# Nanobody substitutions against an Asp23/Gls24 family protein

The target is an Asp23/Gls24 family envelope stress response protein from Veillonellaceae.

Target sequence: MSSGGEGKDYVVSQAALEKIVRTAASGTTGVAPDKKVRLTVKQKDGAVTVQIQIAALYGSRLRELALAVQHHTAQAVRDMIGPDALTVDVTIDDIVMPREA

Starting nanobody, numbered sequentially along the chain: EVQLLESGGGEVQPGGSLRLSCAASGFTLSSYGMSWYRQAPGKQREWVSTITSDGRTHYAESVKGRFTISRDNAKNTLYLQMSSLRAEDTAVYYCAKARYPRVVIGLEDEYDYWGQGTLVTVKP

Folding the sequences together gives this model.
């Protein structure tokens, strides 16, 4: 049994939701562009849990970066599917140098 | 001016019950997601339960079947009925108003107002 988000306009597939999350997380300033964002997304009974693992660019303020990824992702998920309750957990598991010389 | 005033906390024996109240003023309670959180000494604040603007309810696994969130829209008041209380339920309980009809758990600035809290003590 699946009721997708709130049952607004459309059923959002798992793959589509993962793409929304990946795009929001990787598009956040300070997330390393060359490293794959790893994620897990679970949906149940109007609740969505998102777990994101990112690499940060060296020099980023890590707490602020984690919060920015959380907010950007939460906004994207809320705007697209409107879950009743949403959790976004962010882990920074690598730090990489940002420049090419 | 938005205010959230919790009450109903106290000391109770294991297995006991309490009902917490959160009187809201300055906004229509049923227009927003509302949550209960709790914080035990030395621990991070943790989510307990949520009611969405349209009345759907959600609970942390640790409290499912024991706690019931509800609201009285005429009194603009949120409730948490707690039963089968255990020592690990000892905490300060806070009500929180989400910015939106639904909630984002764990992001504090997704909640624009918090109550001052009411202490619940379950004797060991």
């Amino acid at each position: 049994m699946s009721s997708g988000g709130e049952g607004k306009d459309y059923v959002v597939s798992q793959a589509a939701l993962e793409k929304i999350v990946r795009t929001a997380a990787s598009g956040t300033t300070g997330v390393a562009p060359d490293k794959k964002v790893r994620l897990t997304v679970k949906q149940k009974d109007g609740a969505v849990t998102v777990q994101i693992q990112i690499a940060a660019l060296y020099g980023s303020r890590l707490r602020e970066l984690a919060l920015a990824v959380q907010h950007h992702t939460a906004q994207a998920v809320r705007d697209m599917i409107g879950p009743d309750a949403l959790t976004v957990d962010v882990t920074i598991d690598d730090i990489v140098m940002p420049r090419e010389a | 001016e938005v205010q959230l005033l919790e009450s109903g906390g106290g000391e109770v024996q294991p297995g006991g019950s309490l009902r917490l109240s959160c009187a809201a003023s300055g906004f229509t309670l049923s227009s927003y997601g509302m949550s209960w959180y709790r914080q035990a000494p030395g621990k991070q604040r943790e989510w307990v339960s949520t009611i969405t603007s349209d009345g759907r309810t959600h609970y942390a696994e640790s409290v499912k079947g024991r706690f019931t969130i509800s609201r009285d829209n005429a009194k603009n008041t949120l409730y948490l009925q707690m039963s089968s209380l255990r020592a690990e339920d000892t905490a300060v309980y806070y009500c929180a108003k989400a910015r939106y009809p639904r909630v984002v758990i764990g992001l504090e600035d997704e909640y624009d107002y918090w109550g001052q809290g009411t202490l619940v003590t379950v004797k060991p």

All structures and binding changes described here are computed predictions, and none has been measured.

## CDR2 and the target's D84 loop

The first candidate is S53→R + D54→R. The binder's S53 has no steady partner, while its D54 sits close to another carboxylate, target D84. The pair is predicted to stabilize the complex greatly and becomes the working design. Both arginines form salt bridges with D84, although binder R56 gives up its own. Exchanging repulsion for attraction is the likely reason, with each substitution's share unresolved.

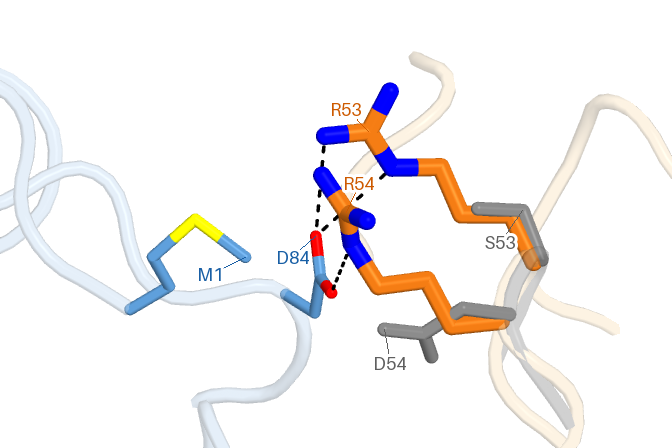
S53→R + D54→R near target M1 and D84, with old side chains in gray, new ones in orange and target residues in blue. Here and below, any dashes link polar atoms that lie close in one sampled model; a bond that most other predictions lack is treated as absent in the text.

## CDR3 along the target's strand and helix

V103→N replaces a valine that rests on target A85 and makes backbone hydrogen bonds with target D84 and L86. The prediction is a large destabilization, and the valine stays. No reliable pose emerges, but a polar amide is probably a poor substitute for a hydrophobic, β-branched side chain suited to strand pairing.

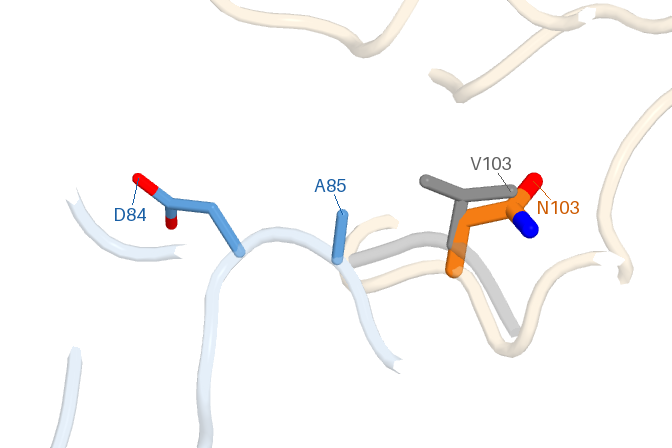
V103→N beside target D84 and A85.

D109→G removes an aspartate that only grazes H71 on the target helix. This is predicted to stabilize the complex, and G109 joins the working design. The glycine hardly touches H71 either, but binder Y100 gains packing on target R78, and binder R102 shifts its hydrogen bonding from the backbone of target G82 to that of I81 and P83. Glycine's flexibility may let CDR3 settle differently; the local contact explains little.

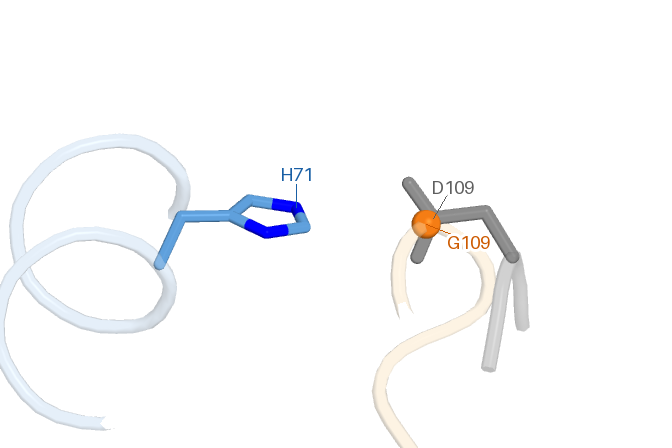
D109→G beside target H71.

V103→W puts an indole in place of the valine lying against target A85. It is predicted to destabilize the complex severely and is dropped. The binder can no longer be placed with confidence. Hydrophobicity alone seems insufficient here, perhaps because so large a ring keeps the two backbones from pairing.

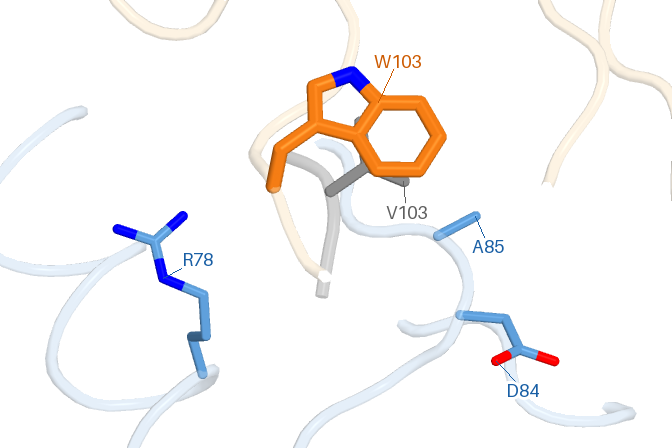
V103→W with target R78, D84 and A85.

Y100→A + V104→A trims two side chains: the tyrosine lies on target R78, and the valine on target A74 and L86. A large destabilization is predicted, so both residues are kept. The resulting pose is uncertain. Lost packing surface is a plausible cause, though either truncation could be mainly responsible.

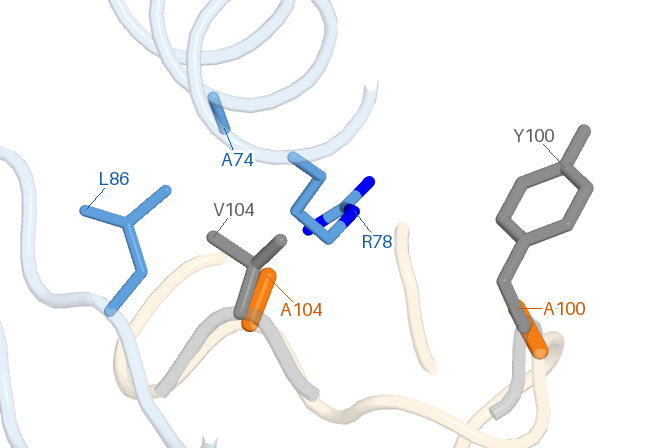
Y100→A + V104→A with target A74, R78 and L86.

## Both CDRs around target residues 78 to 86

R54→Y replaces an arginine that lies against target D84 and forms a salt bridge with it. The substitution is predicted to destabilize the complex strongly and is not retained. Tyrosine still touches D84, and binder T52 gains a hydrogen bond to it, but the bridge from position 54 is gone. That suggests charge matters more here than contact alone.

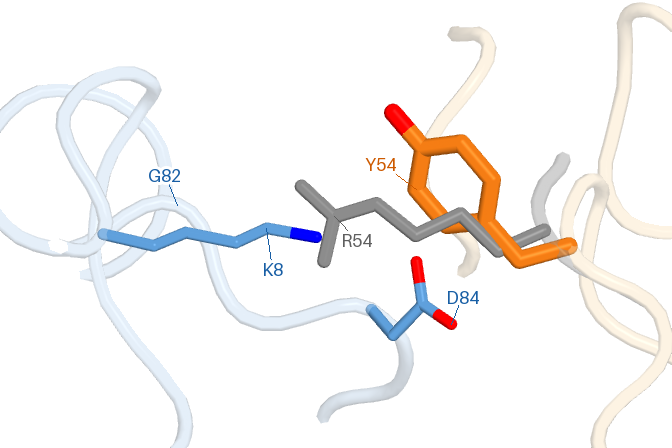
R54→Y with target K8, G82 and D84.

In R102→H + V103→M, the outgoing arginine touches target R78, I81 and D84 and hydrogen-bonds to the I81 and P83 backbone; the valine covers target A85. The complex is predicted to be far less stable, leaving the working design unchanged. H102 bonds to the backbone of target G82 and P83, while M103 keeps the backbone bond to target L86 but loses that to D84. Binder R53 and R54 also lose their salt bridges, so the disturbance appears to spread to CDR2.

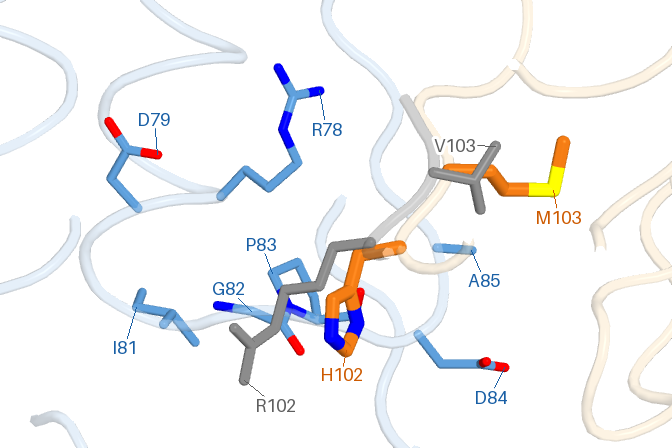
R102→H + V103→M with target R78 and the stretch from I81 to A85.

Y100→F + R102→T changes that same arginine along with the tyrosine on target R78. Together they are predicted to stabilize the complex, and both are carried forward. F100 still lies on R78, suggesting that the hydroxyl is dispensable. T102 contacts target R78 and P83 and hydrogen-bonds to the P83 backbone. Elsewhere, binder R56 gains a bond to the backbone of target D45, and binder E110 settles against target H71. A compact polar residue may suit this turn, but neither substitution is tested alone.

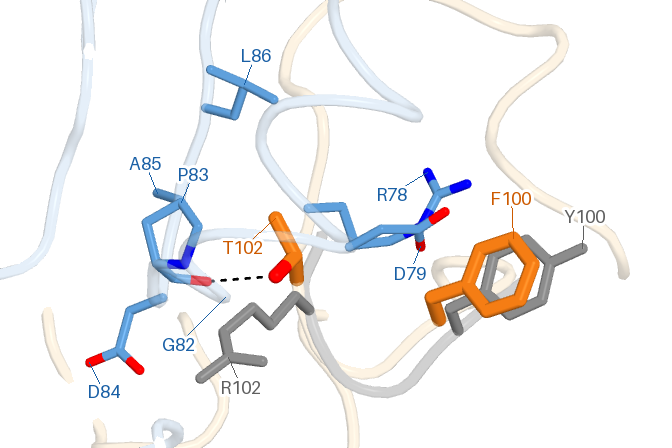
Y100→F + R102→T with target R78, D79 and the stretch from G82 to L86.

H58→T + V103→Y alters a histidine that brushes target A47 and A85, plus the valine on A85. The predicted result is a heavily destabilized complex, and the pair is discarded. There is no dependable pose to inspect. The resemblance to V103→W points to aromatic bulk at 103, without excluding a cost from T58.

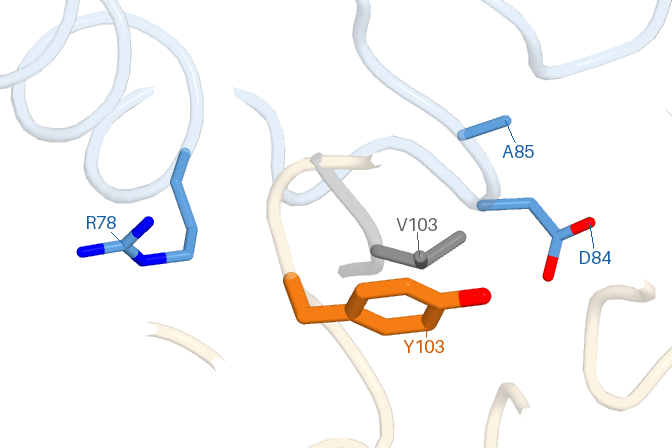
The V103→Y substitution of this pair, with target R78, D84 and A85.

## The target's strands and helix face

H58→Y + L107→T combines a change at that lightly engaged histidine with replacement of the leucine lying across target Q70 and H71. This candidate is predicted to destabilize the complex and is set aside. Y58 sits more fully on target A47 and A85, whereas T107 only skims target Q70 and V88. Lost coverage of the helix probably outweighs anything the tyrosine adds.

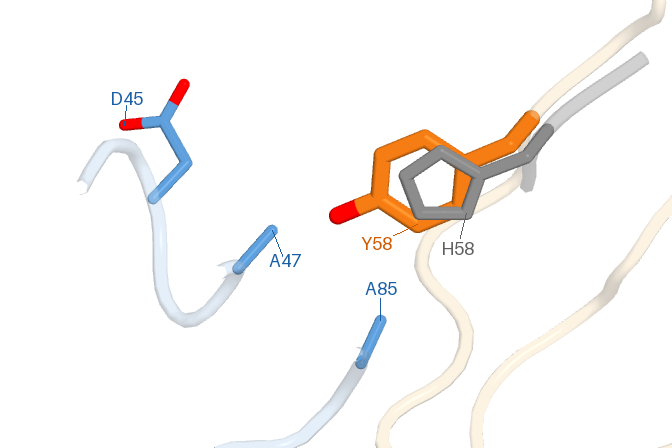
The H58→Y substitution of this pair, with target D45, A47 and A85.

F100→R + I105→N replaces the ring on target R78 and an isoleucine whose backbone pairs with target L86. Destabilization is predicted, and neither is adopted. N105 preserves the pairing and adds a hydrogen bond to target T87, but R100 brings a positive charge up against R78. Binder V103 also loses its packing on target A85, and binder E110 its hold on target H71. Repulsion may well contribute, as may the loss of a β-branched residue at 105.

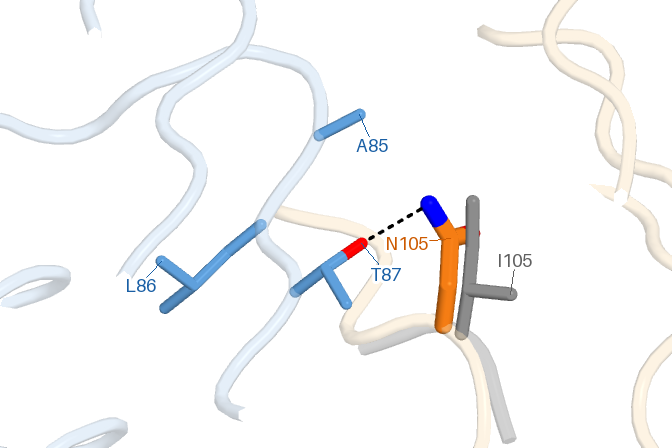
The I105→N substitution of this pair, with target A85, L86 and T87.

## The target's P83–D84 turn and its surroundings

R54→S + T102→H exchanges the arginine now simply resting on target D84 and the threonine contacting target R78 and P83. The pair is predicted to destabilize the complex sharply, so the working design stands. S54 hydrogen-bonds to D84, and H102 keeps the R78 contact but loses both the packing and the hydrogen bond at P83. The missing charge and the looser fit at the turn could each matter.

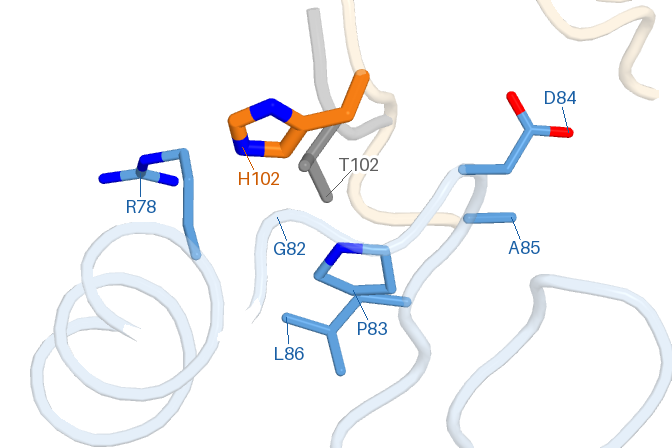
The T102→H substitution of this pair, with target R78 and the stretch from G82 to L86.

H58→Y + P101→S involves the histidine near target A47 and A85 and a proline in glancing contact with target D84. Predicted stability is essentially unchanged, and the pair is not taken up. Y58 rests on A85, while S101 is as loosely engaged as the proline. Both positions seem tolerant, which strengthens the suspicion that L107→T caused the loss when it accompanied Y58.

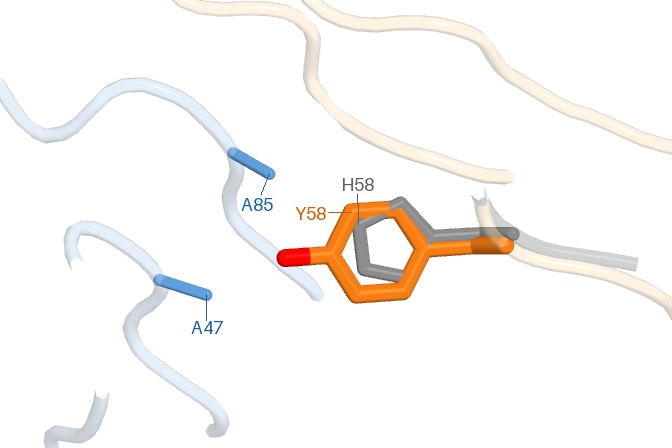
The H58→Y substitution of this pair, with target A47 and A85.

R54→K + P101→R changes two neighbors of target D84, the arginine against it and the proline just within reach. The predicted effect is neutral, and the working design is retained. K54 lies on D84, and R101 reaches target E6. Lysine probably serves because it preserves the positive charge, although compensation between the substitutions is possible.

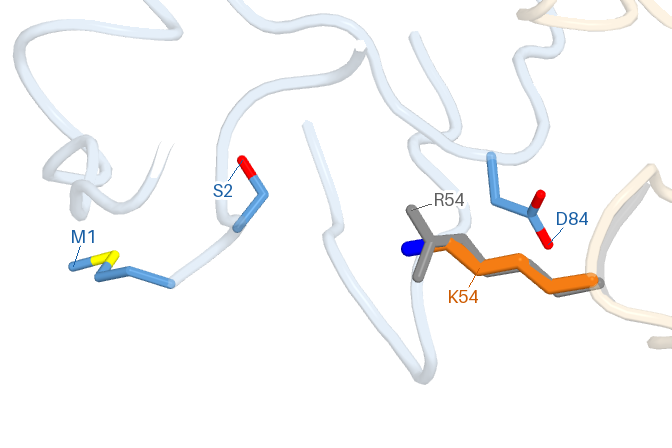
The R54→K substitution of this pair, with target M1, S2 and D84.

## From the turn to the helix at target Q70 and H71

T102→I + L107→H replaces the threonine bonded to the backbone of target P83 and the leucine on target Q70 and H71. A major loss of stability is predicted, and both are left behind. Without a trustworthy pose, contacts cannot explain it. Removing a hydroxyl at the turn and putting a polar ring on the helix are both possible costs.

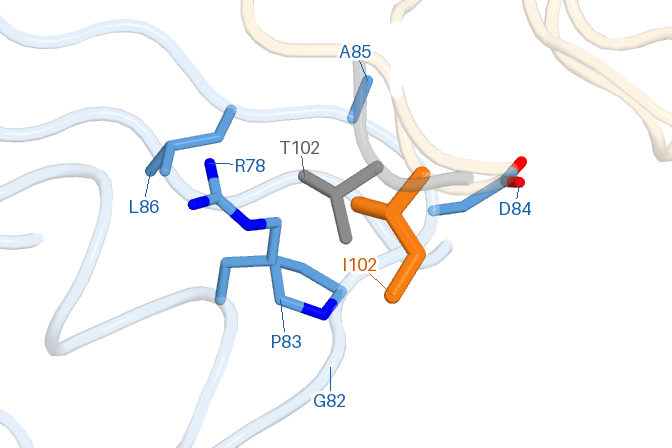
The T102→I substitution of this pair, with target R78 and the stretch from G82 to L86.

T52→V + L107→W changes a threonine against target D84 and the same leucine on the helix. It is predicted to destabilize the complex greatly and is not kept. V52 still touches D84, and W107 spans target Q70, H71 and A74. However, binder V104 loses A74 and binder E110 loses H71. The indole may crowd out its neighbors, while valine offers no hydroxyl to the nearby carboxylate.

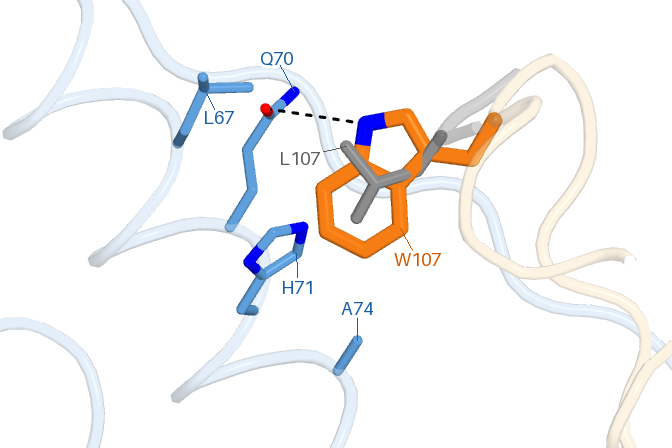
The L107→W substitution of this pair, with target L67, Q70, H71 and A74.

## The whole interface

The best design carries S53→R + D54→R + Y100→F + R102→T + D109→G. It has a confidently modelled interface and is predicted to form a far more stable complex than the starting nanobody.

Its sequence: EVQLLESGGGEVQPGGSLRLSCAASGFTLSSYGMSWYRQAPGKQREWVSTITRRGRTHYAESVKGRFTISRDNAKNTLYLQMSSLRAEDTAVYYCAKARFPTVVIGLEGEYDYWGQGTLVTVKP

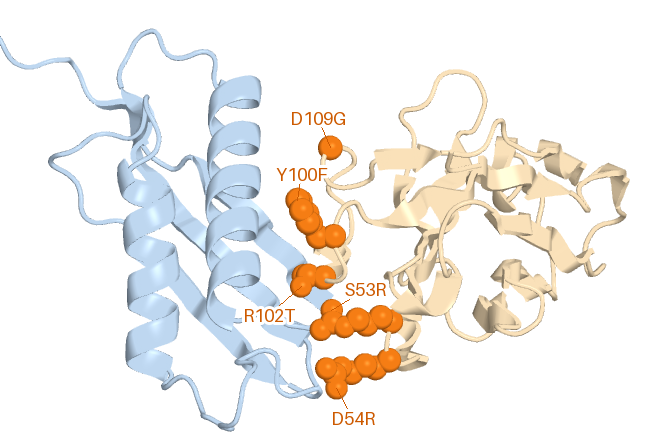
The final complex, with the target in pale blue, the binder in pale orange and side chains that differ from the start as orange spheres.

The predictions favor a positively charged CDR2 around target D84, with arginines at binder positions 53, 54 and 56. The evidence is clearest at 54, where lysine appears acceptable but candidates with acidic or neutral residues fare much worse.

In CDR3, they favor the β-branched hydrophobic run V103, V104 and I105, which pairs with the target backbone at D84 and L86 and covers A74 and A85. Position 103 tolerates neither asparagine nor tryptophan. Around target R78, the preferred binder has an aromatic ring at 100, threonine at 102 and a salt bridge from E110. Near target Q70 and H71, it has leucine at 107 and glycine at 109.

Binder positions 58 and 101 seem to allow some freedom. On the weaker evidence of paired substitutions, the predictions argue against positive charge at 100, alanine at 100 and 104, histidine or isoleucine at 102, and smaller, more polar or much bulkier residues at 107.